# Mutations in an antibody Fv designed against an Rrf2 family regulator

Target, a bacterial Rrf2 family transcriptional regulator: MFRLSKQADYAIQLLHRLSSLDKNKALSLRTFSDESNISFLFLQRIARELKQAKMIESKQGVQGGYFLIKKYADISLMDVIKAIDKPVFAPCVIDEKTCKLIHTCTTKAGIERVQKKMIALLKATPIAGLTS

Starting Fv, numbered sequentially along each chain: VH: DVQLQESGPSLVKPSQTLSLTCSVTGDSITRNEWSWIRKFPGNRLEYMGYVNRKGKTEYNPSLKSRISITRDTSKNQYYLDLNSVTTEDTATYYCANAYLDYWGQGTLVTVSA VL: DIVLTQSPATLSVTPGNSVSLSCRASQSVEKRLHWYQQKSHESPRLLIKYAYVRESGIPSRFRGRGRGTRFRLSINSVETEDFGMYFCQQDNKNPETFGGGTKLEIK

Modelled complex:
Amino acid sequence: MFRLSKQADYAIQLLHRLSSLDKNKALSLRTFSDESNISFLFLQRIARELKQAKMIESKQGVQGGYFLIKKYADISLMDVIKAIDKPVFAPCVIDEKTCKLIHTCTTKAGIERVQKKMIALLKATPIAGLTS
Amino acid sequence: DVQLQESGPSLVKPSQTLSLTCSVTGDSITRNEWSWIRKFPGNRLEYMGYVNRKGKTEYNPSLKSRISITRDTSKNQYYLDLNSVTTEDTATYYCANAYLDYWGQGTLVTVSA
Amino acid sequence: DIVLTQSPATLSVTPGNSVSLSCRASQSVEKRLHWYQQKSHESPRLLIKYAYVRESGIPSRFRGRGRGTRFRLSINSVETEDFGMYFCQQDNKNPETFGGGTKLEIK
């Protein structure tokens, strides 16, 4: 059974909440922490990863916080998973040393085909369709 | 596909009110924020203001005493009214979404006697 | 009001060469600086948002960088379709403002 990590799920919730902001507004993570009951420290980590992935940006000052810089409709499930759960979906999530030490020649091509299909499905799945 | 189309007079006399309509197709006007921009002769662009999803407005302070942006959700249209125009208001007027990634084709409005 | 100063006013280039356009803000706009192209008789077209994020459908030869008060738009290997006006715009502070533009023309 495929499952999103807790961090990826919270990232989707944050992105959804940011999508409801009027132009030039930003959302403080403290405010979202209060609304969602997600830990403020957890949200800081998630926001850092989403900012590094160029989905959100920060605004300084009293009315500061975060806002979307990628259109919410254009954010795929793969975008979020890649940003948050990097080791899980990178082709090299498996330790490169572990891959080199394991003799998997008979199943490697089949596993790669399945992984490519999963990645394509996740890229084609906008998170906007999940939060409606 | 979101499409925006300006309509209104191409000639307005000084001291009158310039009134333009932006017709929006491909999305509900209440789901986005909508703006007006103008381009003067000489390629100078000026952001005039916008109306948000709740119908609240924010205007360029230089225009605040003369400008009104309103909308009619039943017609899926929003409007620009600019009072007490002078020849200095001669420009091409654009409607656009507030993020300025969808623009109308623009309409030239000349203010002259 | 935040003044955006674009330089040069006109930039002549032979197709195939690369160029860099400058936009300077009178006070920090953080990363809320956007780039537009406008060709004759057309509406402005968003190229780069938030200093560095290419809009969907924009060729990779367009790249933006900068933060705060100094920003640049680079066009690698200019194509004939790239000639026209380029504007920067900020939406960090009301009123939103535009730069005076850079005209990119064939040499």

All structures and binding effects described here are computed, not measured in the laboratory.

## Trial 1

VH R53K, VH Y99W and VL D91F alter a salt bridge to target D22, packing against target K23 and a salt bridge to K23, respectively. Note: the set is expected to weaken the complex greatly. The Fv no longer docks reliably, possibly because two bulkier rings crowd K23.

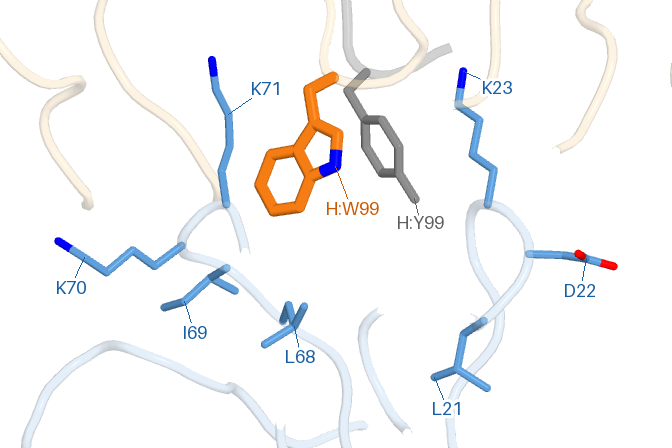
VH Y99W near target D22 and K23, with the old side chain gray, the new one orange and target residues blue. In every panel, a dashed line is a polar contact in that particular model; the description keeps to bonds found in a majority of the models.

## Trial 2

VL D91G alone removes the CDR-L3 aspartate that pairs with target K23. The predicted outcome for target engagement is essentially no change. Glycine only grazes target N24, and hydrogen bonds from VH A98 and VL R32 disappear. The salt bridge seems dispensable, perhaps because VL E96 also pairs with K23.

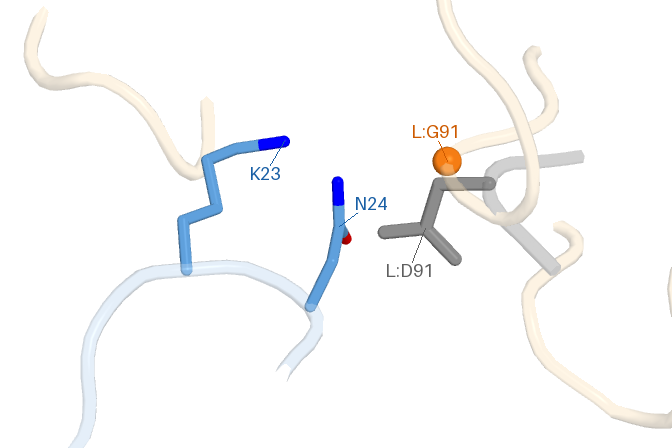
VL D91G with target K23 and N24.

## Trial 3

VH Y99H changes the ring against target K23, while VH D101A and VL E55S remove both acids paired with target K71. Compared with the parent sequence, they produce far looser predicted binding. No dependable binding mode emerges; leaving K71 without a countercharge may contribute.

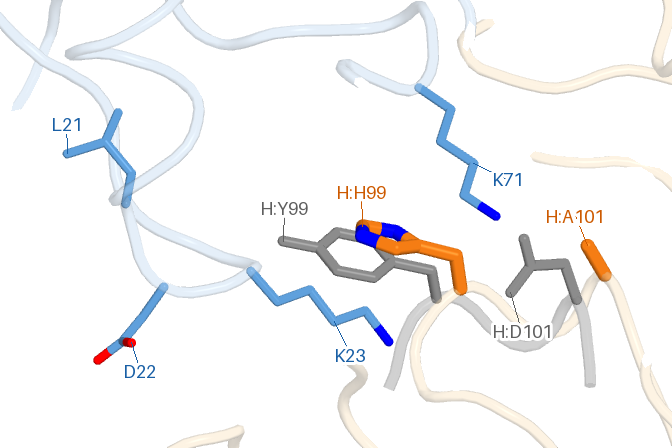
VH Y99H and D101A with target K23 and K71.

## Trial 4

VL Y50K replaces a CDR-L2 tyrosine resting on target F67 and I69. Note: this mutation is expected to weaken the complex severely. The model cannot place the Fv with confidence. A charged, flexible lysine probably covers this hydrophobic patch poorly.

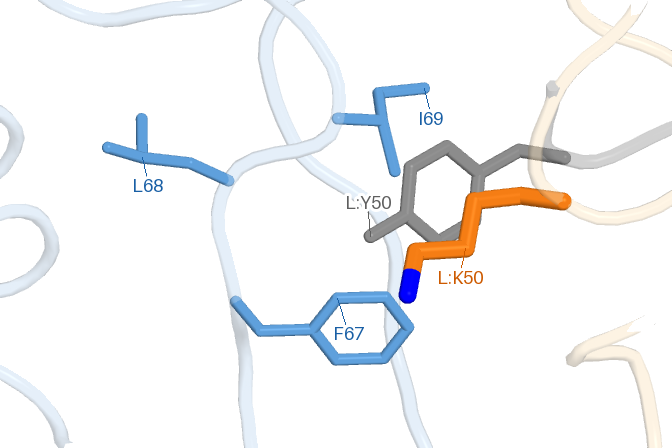
VL Y50K with target F67 and I69.

## Trial 5

VH E33G removes an acid that hydrogen-bonds to the target K23 backbone but lies near acidic D22. VH Y102T shrinks a residue skimming target K71, and VL Y50Q replaces the ring on F67 and I69. The predicted outcome is a large loss, with no well-defined docking. Given trial 4, losing the VL Y50 ring is a plausible cause, though it is not isolated here.

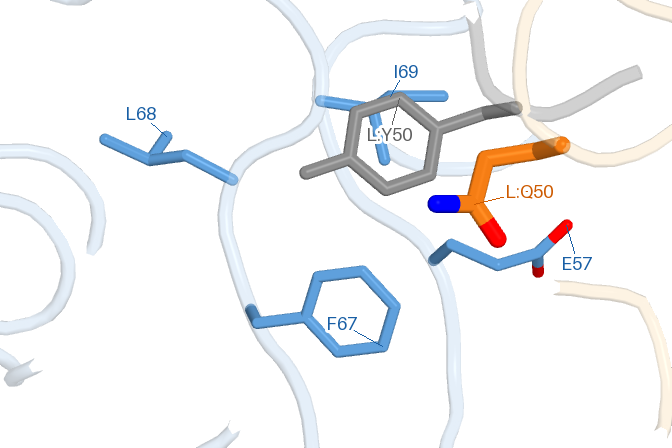
VL Y50Q with target F67 and I69.

## Trial 6

VL E55P removes a CDR-L2 salt bridge to target K71. Relative to the parent sequence, it gives about equivalent predicted binding and is not retained. Proline makes no persistent target contact, so VH D101 may be a sufficient partner for K71.

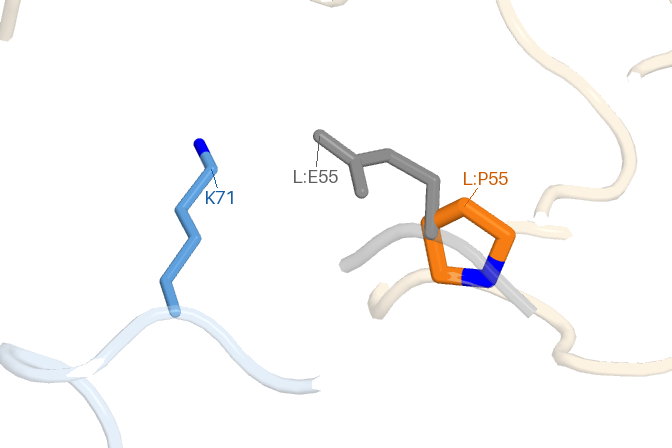
VL E55P with target K71.

## Trial 7

VH A98R enlarges a residue whose backbone hydrogen-bonds to target K23. VL R32W replaces an arginine contacting target N24 and F67, and VL N92Y changes a residue brushing K59. Note: the combination is expected to weaken the complex sharply. Its placement is uncertain; added bulk or a new positive charge beside K23 could be responsible.

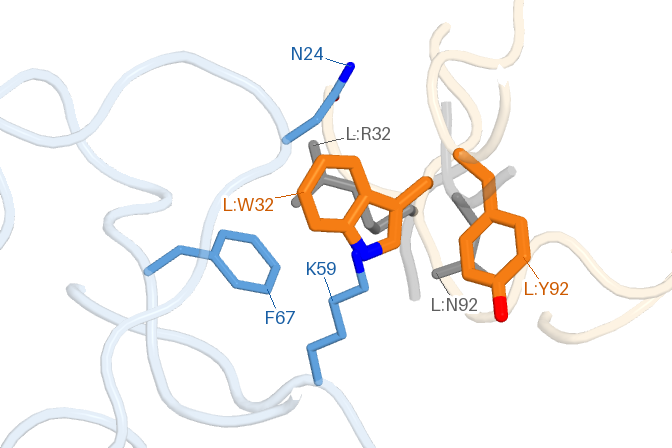
VL R32W and N92Y with target N24, K59 and F67.

## Trial 8

VH D101L removes a salt bridge to target K71, and VL E30L replaces an acid lightly touching target S58, K59 and Q60. The modelled outcome is a large loss of engagement, without a reliable docked structure. Leucines presumably suit these lysine-bearing surfaces less well than acids do.

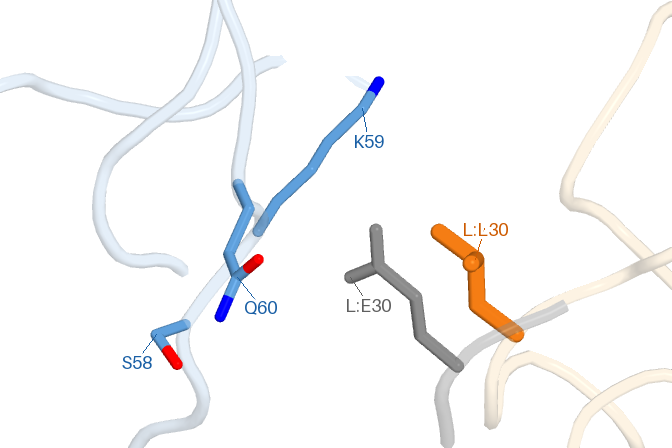
VL E30L with target S58, K59 and Q60.

## Trial 9

VH Y102W enlarges the ring skimming target K71, VL E30D shortens the acid near target K59, and VL D91G again removes a partner of K23. Together they produce tighter predicted binding than the parent sequence, and all are carried forward.

VH W102 packs against K71, while VL D30 remains in light contact. The VL G91 backbone hydrogen-bonds to target N24, and VL R32 gains contacts with N24 and the K25 backbone, although VH A98 loses its hydrogen bond. Since D91G alone is neutral, the gain probably requires at least one of the other mutations.

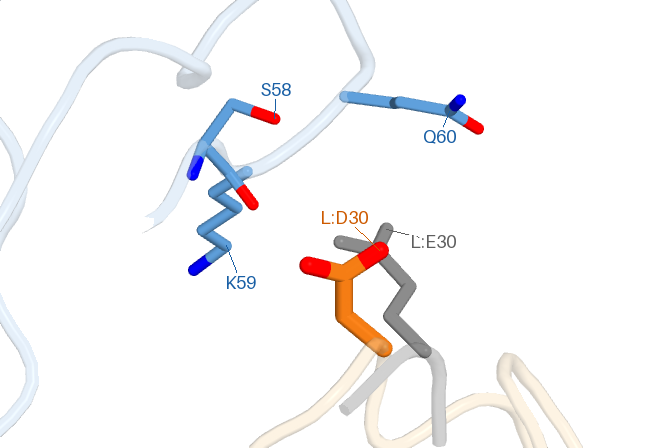
VL E30D with target S58, K59 and Q60.

## Trial 10

VH R31Y changes a residue grazing target A73, VH Y50H replaces a ring packed against target K23, and VL D30T removes the charge near K59. Note: the set is expected to weaken the complex greatly. No convincing binding mode remains, perhaps reflecting poorer enclosure of K23 or the missing acid.

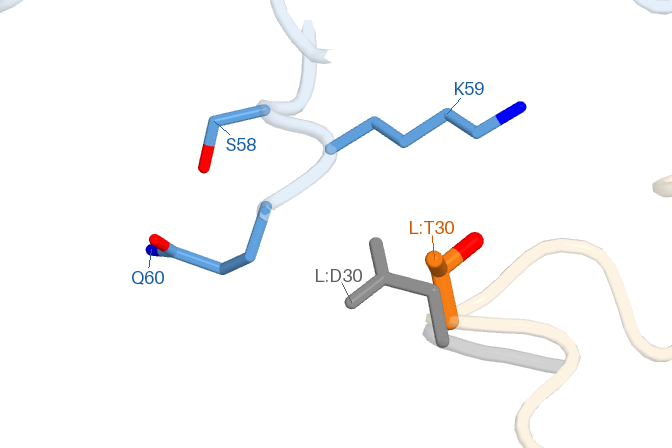
VL D30T with target S58, K59 and Q60.

## Trial 11

VH L100M changes a residue with no lasting target contact, and VL D30G removes the acid near target K59. VL R32S shortens the arginine touching target N24, K25 and F67. The predicted outcome is a loss. None of the new residues holds a target contact, and although VH A98 regains its hydrogen bond, it apparently cannot offset the missing CDR-L1 side chains.

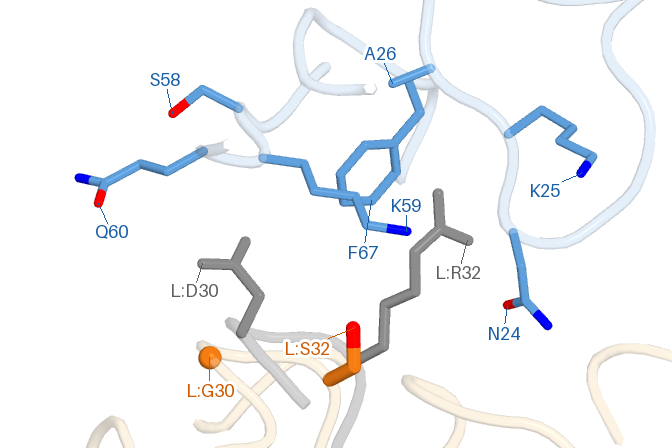
VL R32S and D30G with target N24, K25, K59 and F67.

## Trial 12

VL V53T adds a hydroxyl to a CDR-L2 residue just touching target I69. Compared with the parent sequence, it produces looser predicted binding. Threonine brushes target K54 and I69, VL Y52 stops packing against K54, and VL K31 approaches the like-charged target K51. A polar group here may unsettle neighboring contacts.

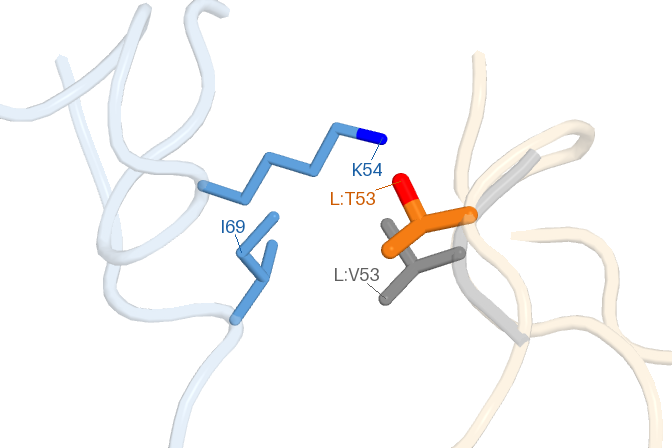
VL V53T with target K54 and I69.

## Trial 13

VL N92D places an acid at a CDR-L3 position lightly touching target N24 and K59. Note: this mutation is expected to strengthen the complex, and it joins the parent sequence. Aspartate forms a salt bridge with K59, which likely outweighs the new proximity of VL K93 to that same lysine.

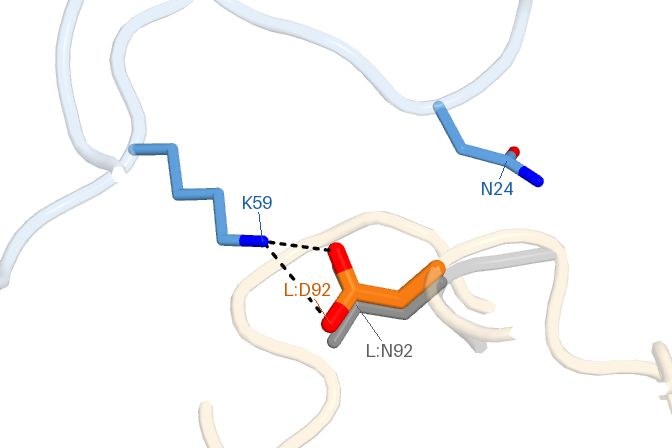
VL N92D with target N24 and K59.

## Trial 14

VL V53N alters the valine beside target I69, and VL D92V removes the salt bridge to target K59. The predicted outcome is a large loss. Both new residues make only glancing contacts. VL D30 also stops packing against K59, VL R32 loses its hydrogen bond to target K25, and VH D101 loses its salt bridge to K71. Trials 12 and 13 suggest that both mutations contribute.

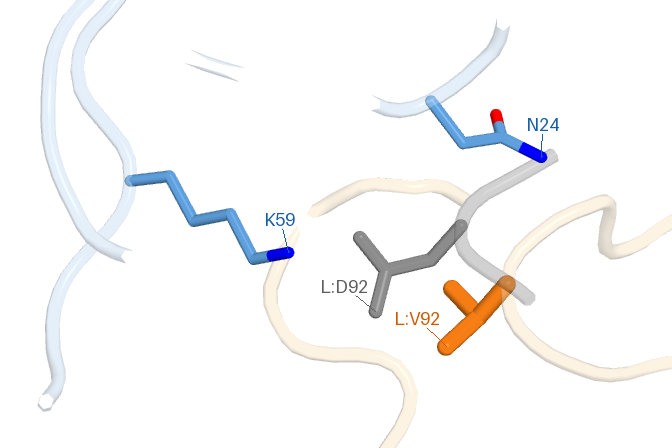
VL D92V with target N24 and K59.

## Trial 15

VL R32E reverses the charge of the residue that packs against target N24 and F67 and hydrogen-bonds to the N24 and K25 backbone. It produces looser predicted binding than the parent sequence. Glutamate forms a salt bridge with target K59, but the arginine's contacts vanish, as do those of VL R67 with target S58 and Q60. Arginine's reach and hydrogen-bond donors seem more valuable than another acid near K59.

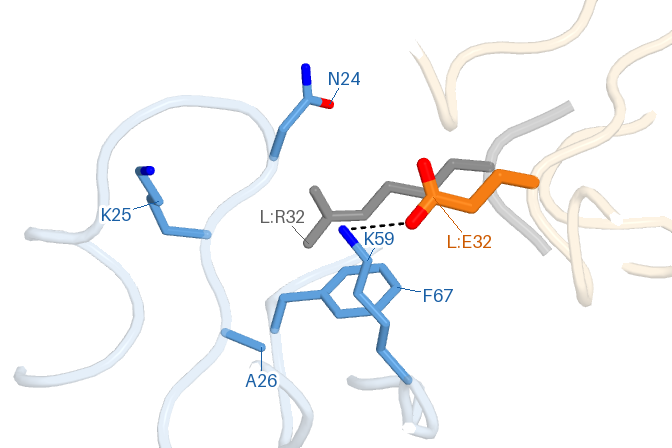
VL R32E with target N24, K25, K59 and F67.

## Trial 16

VL K31Y replaces a lysine that packs against target E57 and forms a salt bridge with it. VL E96D shortens the acid paired with target K23. Note: the pair is expected to strengthen the complex, and both are retained. VL Y31 still packs against E57 without the salt bridge, and VL D96 still pairs with K23. These contacts do not explain the gain, and neither mutation is tested alone.

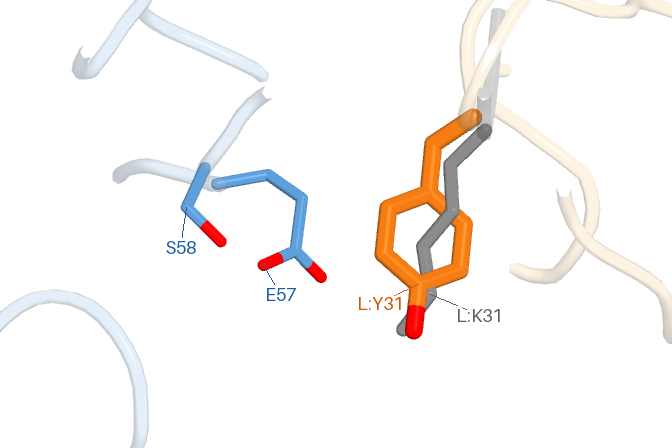
VL K31Y with target E57 and S58.

## Final design and what the predictions favor

The best design carries VH Y102W and VL E30D, K31Y, D91G, N92D and E96D. It is predicted to bind far better than the starting Fv, with a confidently modelled interface.

Final sequence: VH: DVQLQESGPSLVKPSQTLSLTCSVTGDSITRNEWSWIRKFPGNRLEYMGYVNRKGKTEYNPSLKSRISITRDTSKNQYYLDLNSVTTEDTATYYCANAYLDWWGQGTLVTVSA VL: DIVLTQSPATLSVTPGNSVSLSCRASQSVDYRLHWYQQKSHESPRLLIKYAYVRESGIPSRFRGRGRGTRFRLSINSVETEDFGMYFCQQGDKNPDTFGGGTKLEIK

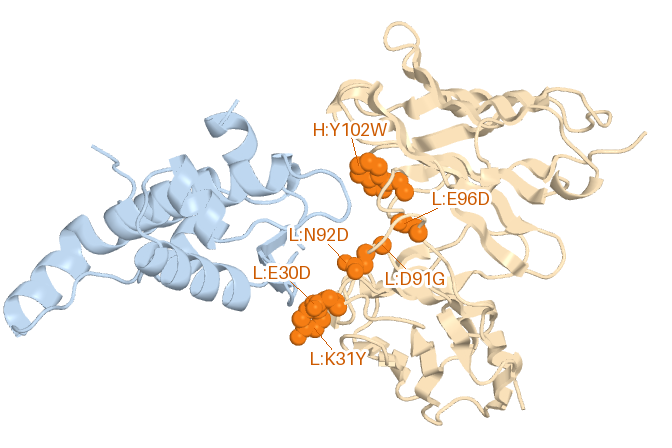
The final complex, with the target pale blue, the binder pale orange and side chains that differ from the start as orange spheres.

The predictions favor meeting the target's lysines with acids and close packing. Target K23 pairs with VL D96 and lies against VH Y50, A98 and Y99. Target K71 pairs with VH D101 and lies against VH W102. Target K59 pairs with VL D92, the only gain traced to a single mutation, with VL D30 alongside. The additional acids at VL 55 and 91 each appear dispensable.

Elsewhere, the models favor an aromatic ring at VL 50 over target F67 and I69, and arginine at VL 32 to reach F67 and the N24 and K25 backbone. Tyrosines at VL 31 and 52 suit target E57, while framework VL R67 contacts target S58 and Q60.

The predictions argue against lysine at VL 50 and polar residues at VL 53 and, less conclusively, against added bulk around target K23 or removing the acids at VL 30 and VH 101. As VL R32E suggests, a new salt bridge may not repay the packing and hydrogen bonds it displaces.